Engineer: A tyrosine flanked by a lysine and an isoleucine marks this site on CymR, a bacterial HTH-type transcriptional regulator.

The target sequence is: MMISTKGRYALRVMIDLAEHPGDYVPLKEIAQRQEISEKYLEIILKSLVREKFLIGQRGKGGGYRLSKTPDAYTVGSILRLTEGSLAPVACLNEKSEQCTRVHDCRTLSMWQGLDKLISEYLDGITIAELMASYQPGDNYII

The starting 68-residue minibinder is: NELEEEKEKLKELIDEALDEIMALQDKIDELDDDDKEEKRRLRREISILFAIVDVLINMKEMVEEMMQ

Predicted structure:
């Protein structure tokens, strides 16, 4: 599966923090609302802080908050952090081992097209658009 | 009752895998910047453990759905 549980949980965490702006949010509150184990949440939050998506604060009154406004985060950027790559096949992954068939692969152009579509789609969606205050009618096409 | 026992076993396995991920991350944090090969090896182990956790969580969700 292209999108792992880690990626799904990271998106839920980012949305949760976007919906509780202002002060730092304790890990236990995020875990309780999102029904994610505190251990898994700690792992996710650590990586998000390391990559500057979140700001963490230790001690009493500590927790986590967004480093930017919700409209400044794209789904694609968050998922690249958690998945390492959004490439549909390993041959397109910038940091993976080179595919020995890249010069003769009859399907490569097709995969490159899919990779572009996925990136354009996910990079076009912000955390702000996924918040509960979002009005679904604006997105309804049919 | 058997579904609840299976759910608890899955929860324990998930918890153990997460503990190992955290321990391996701590080992990486303790290594010198020059220990690139060892860091790469540990990151590979962590990647495998995340894949295992993902499968276990999906299985636990399936068991939870059966309990409804």
């Amino acid at each position: 599966m292209m999108i792992s549980t880690k990626g799904r949980y990271a998106l839920r965490v980012m949305i949760d923090l976007a919906e509780h702006p202002g002060d730092y949010v304790p890990l236990k509150e995020i875990a309780q609302r999102q029904e994610i184990s505190e251990k898994y949440l700690e792992i996710i939050l650590k990586s998000l802080v390391r990559e500057k998506f979140l700001i963490g604060q230790r001690g009493k009154g500590g927790g986590y908050r967004l480093s930017k406004t919700p409209d400044a985060y794209t789904v694609g950027s968050i998922l690249r952090l958690t998945e390492g790559s959004l490439a549909p096949v390993a041959c397109l992954n910038e940091k993976s081992e080179q595919c020995t068939r890249v010069h003769d692969c009859r399907t490569l152009s097709m995969w490159q097209g899919l990779d572009k579509l996925i990136s354009e789609y996910l990079d076009g969606i912000t955390i702000a658009e996924l918040m509960a205050s979002y009005q679904p009618g604006d997105n309804y096409i049919i | 009752n058997e579904l609840e026992e299976e759910k608890e076993k899955l929860k324990e396995l998930i918890d153990e895998a997460l503990d190992e991920i955290m321990a391996l991350q701590d080992k990486i944090d303790e290594l010198d910047d020059d220990d690139k090969e060892e860091k790469r090896r540990l990151r590979r182990e962590i990647s495998i453990l995340f894949a295992i956790v993902d499968v276990l969580i999906n299985m636990k969700e399936m068991v939870e759905e059966m309990m409804q």

How do they meet?

Analyst: Every structure and binding effect here is computed, not measured. The binder's first helix lies against target Lys39, Tyr40, Ile43 and Lys46. Its second shares Tyr40 and Ile43 and reaches target Ser4, Thr5 and Lys6.

Engineer: With binder replacements Asp15 to Asn, Asp29 to Thr, Phe50 to Val and Asp54 to Asn, would binding be weaker or stronger?

Analyst: Much weaker, the prediction says, with no reliable pose. The original residues provide salt bridges to target Lys39 and Lys46, aromatic packing and hydrogen bonds to Thr5. Any of these could matter.

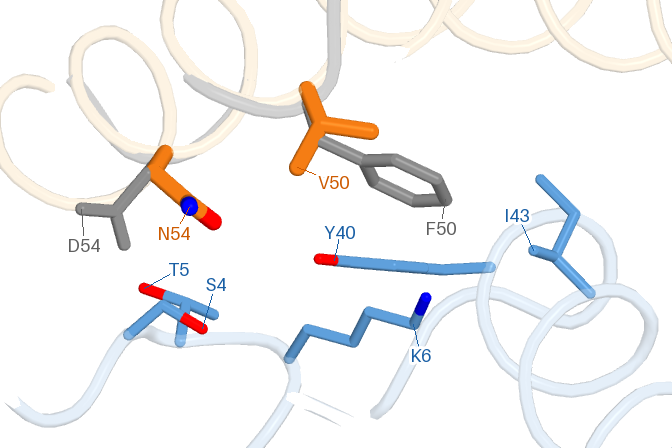
Phe50 to Val and Asp54 to Asn are overlaid on the earlier pose, old side chains gray and new orange, with target residues including Thr5 and Tyr40 blue. These views use one predicted model apiece and draw its polar contacts as dashes; the discussion ignores those that don't recur across predictions.

Engineer: Does Asp26 to Met outperform the starting design?

Analyst: No, they are predicted to perform alike. The aspartate only grazes target Lys46, and methionine finds no lasting contact. The start remains the running best.

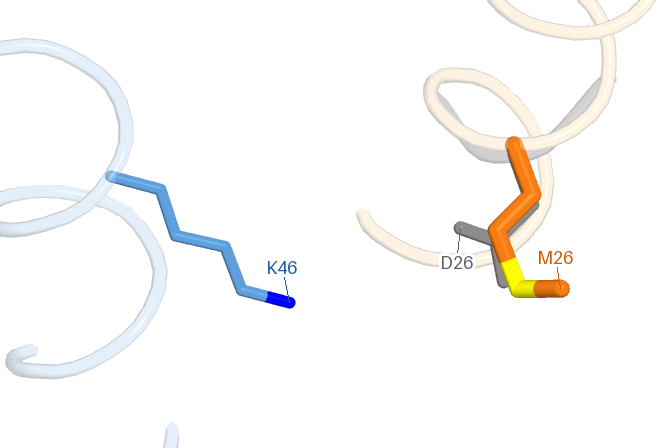
Asp26 to Met is shown with target Lys46.

Engineer: Do Leu18 to Val, Met22 to Asp, Ile57 to Trp and Glu61 to Asn make a better or worse binder?

Analyst: A far worse one in the model, with no clear placement. Binder Leu18, Met22 and Ile57 together cover target Lys39, Tyr40 and Ile43, so disrupted packing is plausible, though no replacement is isolated.

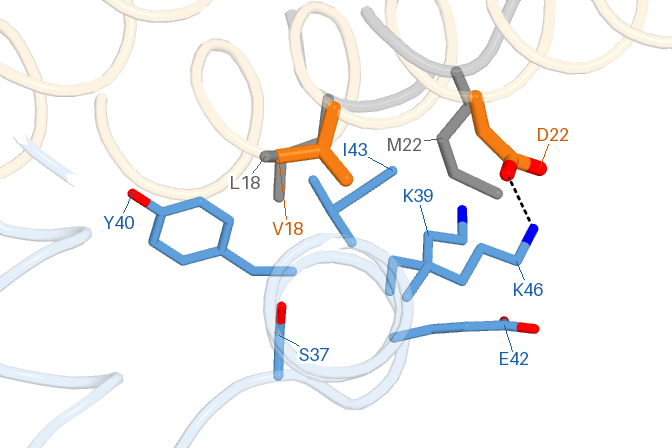
Leu18 to Val and Met22 to Asp appear with target Lys39, Tyr40 and Ile43.

Engineer: Is it true that Leu18 to Trp leaves binding unaffected?

Analyst: No, predicted binding drops sharply, and the pose becomes uncertain. Leucine sits against target Lys39, Tyr40 and Ile43, where a bulky indole probably cannot fit.

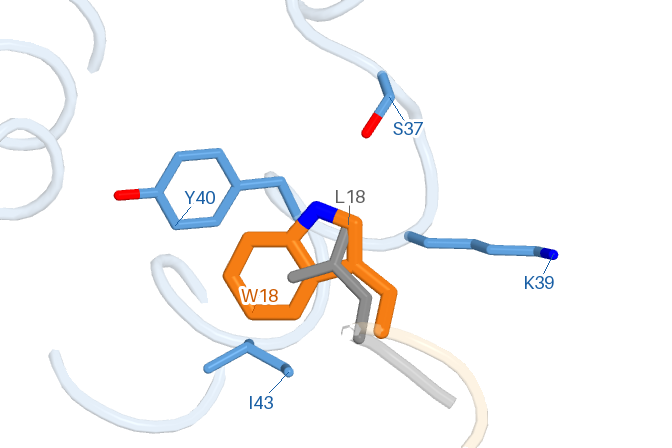
Leu18 to Trp is shown with target Lys39, Tyr40 and Ile43.

Engineer: Tell me if Phe50 to Val with Ile57 to Met compromises binding.

Analyst: Yes, severely, in the prediction, and no dependable pose emerges. Both original residues touch target Tyr40. Shrinking one while making the other more flexible may loosen that packing.

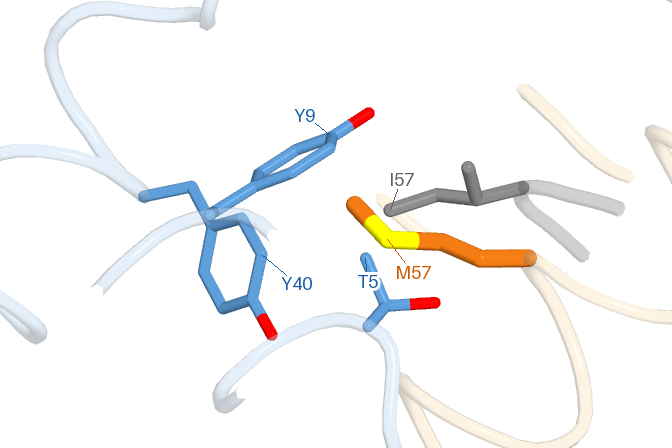
Ile57 to Met appears with target Thr5, Tyr9 and Tyr40.

Engineer: Is a design with Leu18 to Phe, Asp19 to Pro, Phe50 to Leu and Ile57 to Lys a poorer binder?

Analyst: Yes, it is modelled as far poorer, without a settled pose. Proline removes the acid that pairs with target Lys39 and may distort the helix, while the others alter packing around Tyr40.

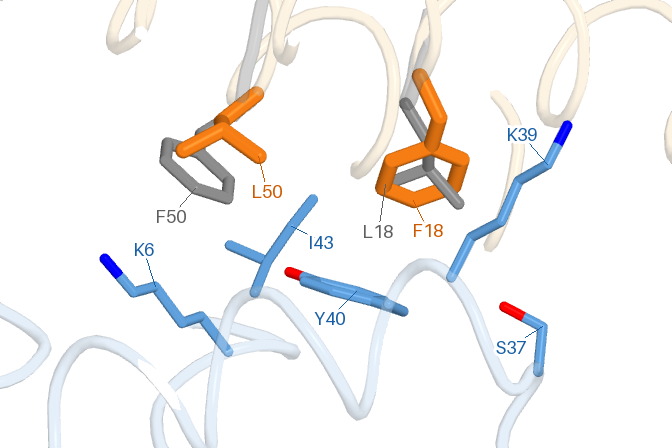
Phe50 to Leu and Leu18 to Phe are overlaid on the earlier pose by target Tyr40 and Ile43.

Engineer: Would Leu18 to Gly bind more weakly than the running best, or more strongly?

Analyst: More weakly, by prediction. Glycine only brushes target Ile43, and binder Asp15 and Met22 lose a salt bridge and packing with target Lys39. New hydrogen bonds to target Arg8 and Tyr9 apparently cannot compensate.

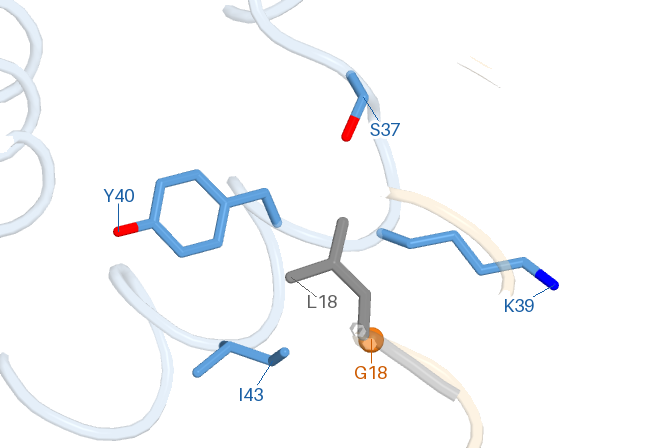
Leu18 to Gly is shown with target Lys39 and Ile43.

Engineer: Does Asp15 to Glu with Phe50 to Ile outperform the running best?

Analyst: No, it is predicted to underperform badly, with no trustworthy pose. The acid facing target Lys39 lengthens and the ring against Lys6, Tyr40 and Ile43 disappears, but their effects cannot be separated.

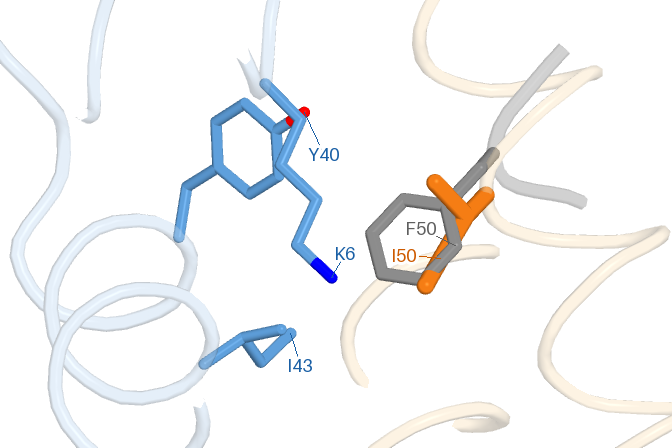
Phe50 to Ile appears with target Lys6, Tyr40 and Ile43.

Engineer: Does Leu18 to Ser make a better or worse binder?

Analyst: A far better one in the model, and the new running best. Serine still touches target Lys39. Binder Asp15 trades its salt bridge for a hydrogen bond to target Ser37, while binder Met22 and Asp54 gain packing against target Glu42 and Thr5, respectively. A small side chain may let the helices settle while keeping contact that glycine lacks.

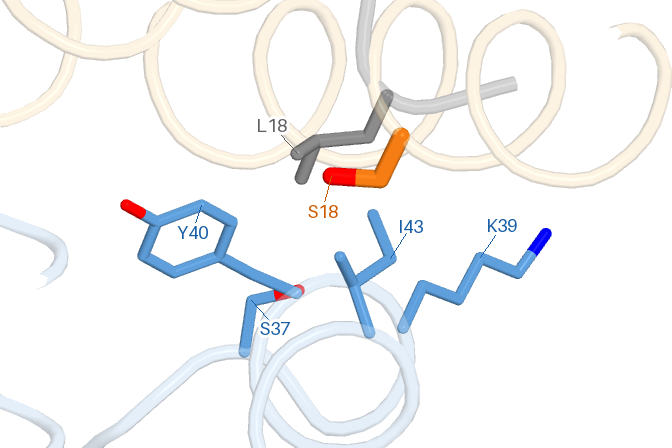
Leu18 to Ser is shown with target Ser37, Lys39 and Tyr40.

Engineer: With Ser18 carried forward, does Glu61 to Gln leave binding unaffected?

Analyst: No, expected binding drops. Glutamate forms a salt bridge with target Arg8 and a hydrogen bond with Tyr9. Similarly sized glutamine holds neither, suggesting that the charge matters.

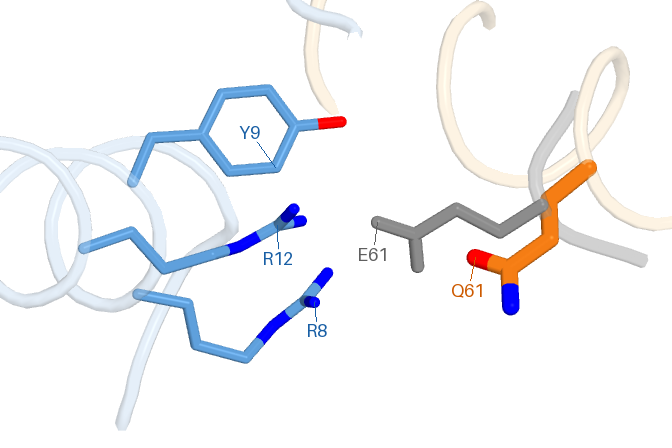
Glu61 to Gln appears with target Arg8 and Tyr9.

Engineer: Tell me if Ser18 to Leu, Met22 to Lys, Asp54 to Asn and Val55 to Thr compromise binding.

Analyst: Yes, predicted binding falls steeply, and the pose is unresolved. This undoes the serine, puts a positive charge near target Lys39 and alters the hydrogen-bond partner of target Thr5. Each could contribute.

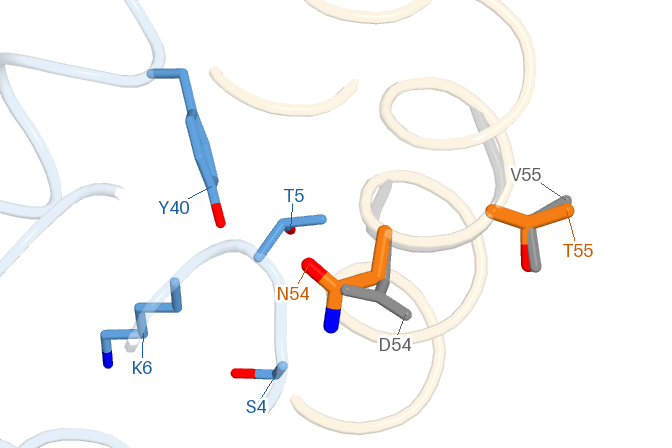
Asp54 to Asn and Val55 to Thr are overlaid on the earlier pose by target Ser4, Thr5 and Lys6.

Engineer: Do Asp15 to Glu, Asp19 to Pro, Gln25 to Arg and Glu61 to Leu give a poorer binder?

Analyst: Yes, far poorer as computed, with no convincing placement. Proline and leucine cannot keep the salt bridges to target Lys39 and Arg8, and proline may also bend the helix.

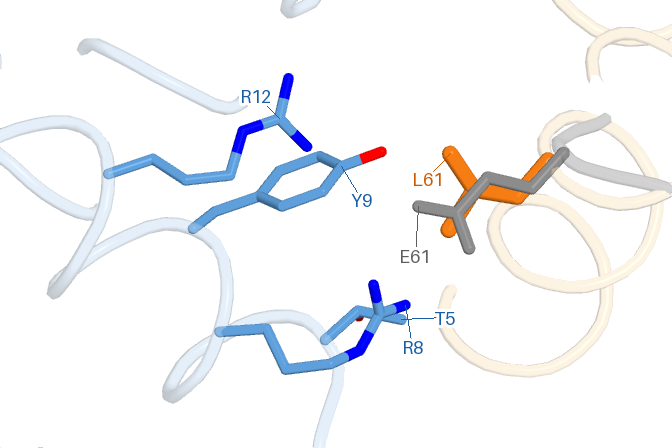
Glu61 to Leu is overlaid on the earlier pose by target Arg8 and Tyr9.

Engineer: Would Asp19 to Ser with Met22 to Leu make binding weaker or stronger?

Analyst: Stronger, by prediction, so both join the running best. Serine gives up the salt bridge to target Lys39, while leucine keeps packing against Glu42 and Ile43. Binder Asp26 now pairs with target Lys46, and target Tyr40 gains contact with binder Ser18 while losing Phe50. The gains may outweigh the losses, but neither replacement earns sole credit.

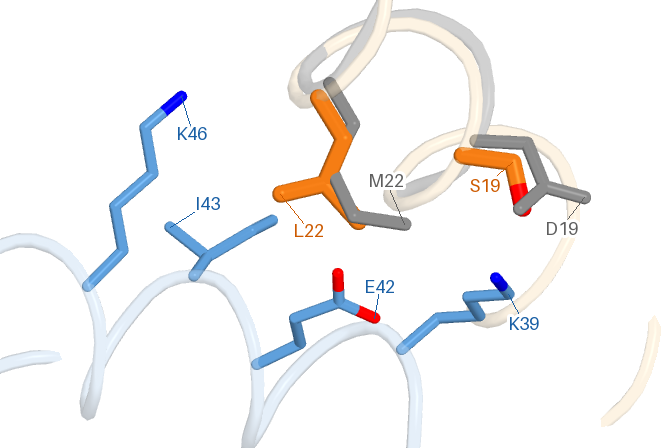
Met22 to Leu and Asp19 to Ser appear with target Lys39, Glu42 and Ile43.

Engineer: Does Asp26 to Asn with Asp29 to Asn outperform that design?

Analyst: No, it is predicted to underperform greatly. The salt bridge from binder Asp26 to target Lys46 goes, as does Asp29's faint contact, and the pose shifts. That lysine seems to favor negative charge nearby.

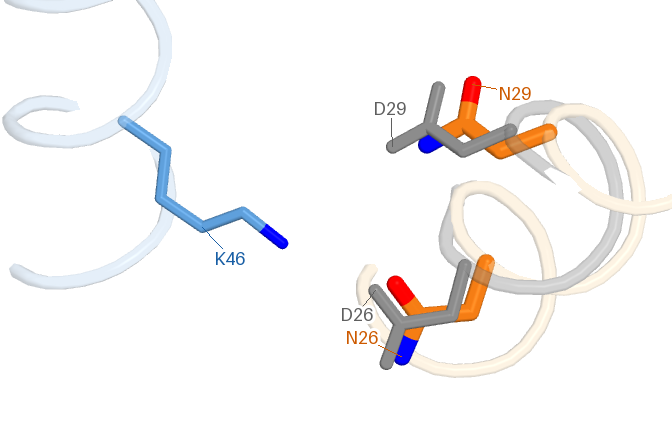
Asp26 to Asn and Asp29 to Asn are shown with target Lys46.

Engineer: Do Gln25 to Met, Glu30 to Ala, Phe50 to Leu and Val55 to Thr make a better or worse binder?

Analyst: A better one in the model, and all four carry forward. Methionine lies against target Ile43 and Lys46, where glutamine only skims the lysine. Binder Leu22 extends its packing, and binder Asn58 gains a hydrogen bond to target Thr5. Position 50 loses its contacts, while 30 and 55 still have no steady ones. The added nonpolar cover may explain the gain, though it is not isolated.

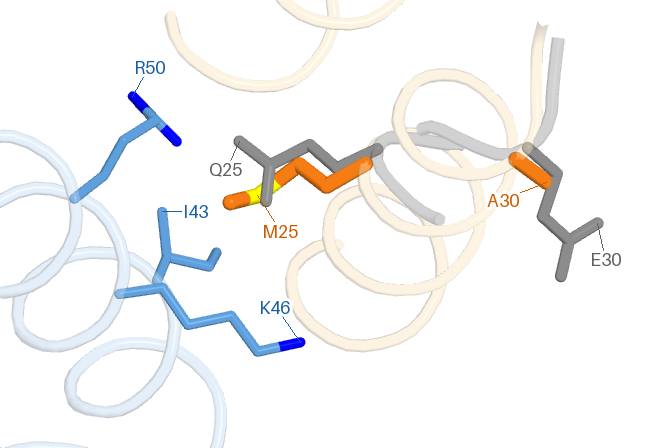
Gln25 to Met and Glu30 to Ala appear with target Ile43, Lys46 and Arg50.

Engineer: Is it true that Ser19 to Asp with Asp54 to Ser leaves binding unaffected?

Analyst: No, computed binding drops. The salt bridge to target Lys39 returns, but binder positions 54 and 58 lose their hydrogen bonds to target Thr5. Serine may be too short to stand in for aspartate there.

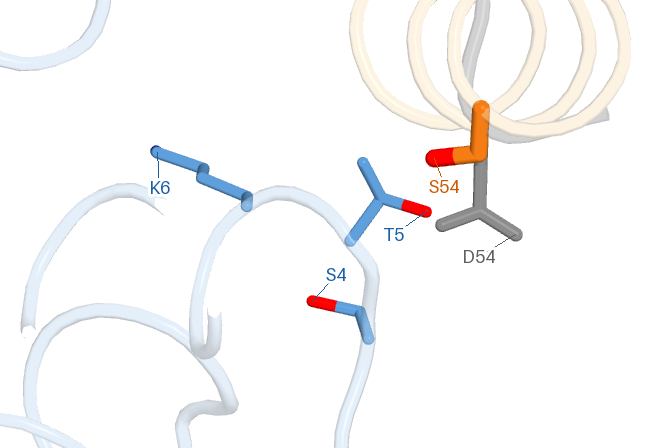
Asp54 to Ser is shown with target Ser4, Thr5 and Lys6.

Engineer: Tell me if Asp54 to Leu compromises binding.

Analyst: Yes, heavily, in the prediction. Leucine rests against target Lys6 and Tyr40 but cannot hydrogen-bond to Thr5, and binder Asn58 loses its bonds to target Thr5 and Arg8. Nonpolar contact seems a poor substitute for this network.

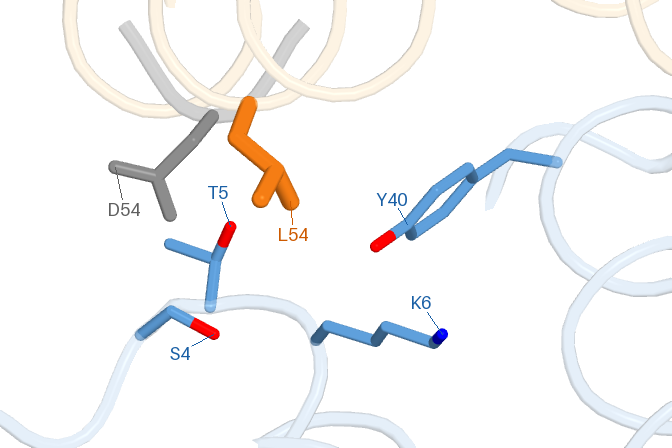
Asp54 to Leu appears with target Thr5, Lys6 and Tyr40.

Engineer: Does Ser19 to Asp alone give a poorer binder than the running best?

Analyst: No, an equivalent one by prediction, so serine stays. The salt bridge to target Lys39 returns, while binder Ser18 loses contact with target Tyr40. This points to Asp54 to Ser as the cause of the earlier pair's decline.

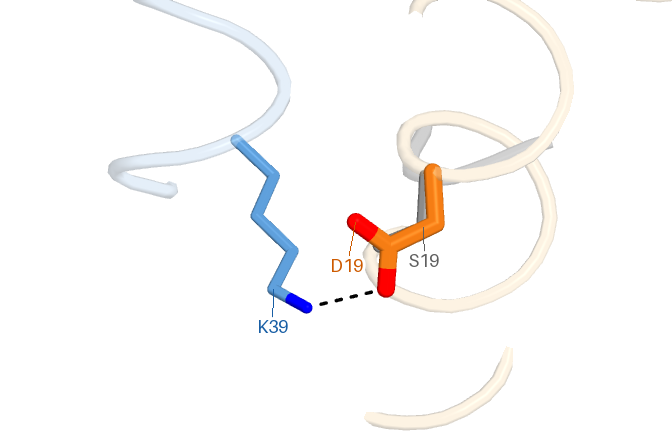
Ser19 to Asp is shown with target Lys39.

Engineer: Which design is best overall?

Analyst: The one carrying Ser18, Ser19, Leu22, Met25, Ala30, Leu50 and Thr55, which is predicted to bind far better than the start.

Its sequence is: NELEEEKEKLKELIDEASSEILALMDKIDALDDDDKEEKRRLRREISILLAIVDTLINMKEMVEEMMQ

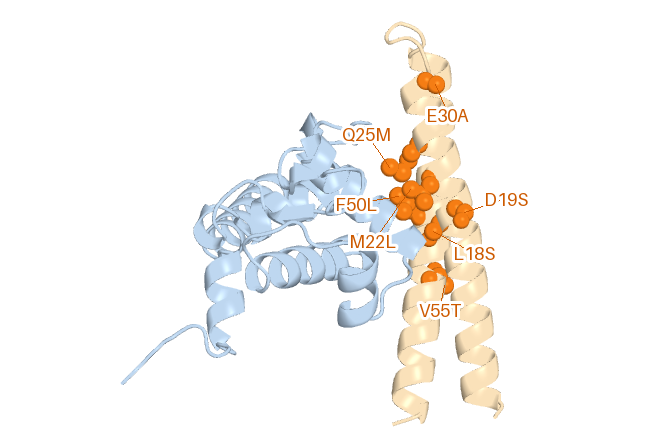
The final complex shows the target pale blue and the binder pale orange, with side chains that differ from the start as orange spheres.

Engineer: What does this target want from a binder?

Analyst: The predictions favor a nonpolar center with polar partners around it. Binder Ile21, Leu22 and Met25 cover target Ile43, while binder Val53 and Ile57 cover target Tyr40. Binder position 18 does best with small serine. Around them, binder Asp15 bonds to target Ser37, Asp26 to target Lys46, Asp54 and Asn58 to target Thr5, and Glu61 to target Arg8 and Tyr9.

On the binder, the predictions disfavor tryptophan or glycine at 18, replacing Asp54, and neutralizing Glu61 or both Asp26 and Asp29. Proline within the first helix is suspect, though it appears only alongside other replacements. An acid at 19 and a ring at 50 look dispensable in the final design.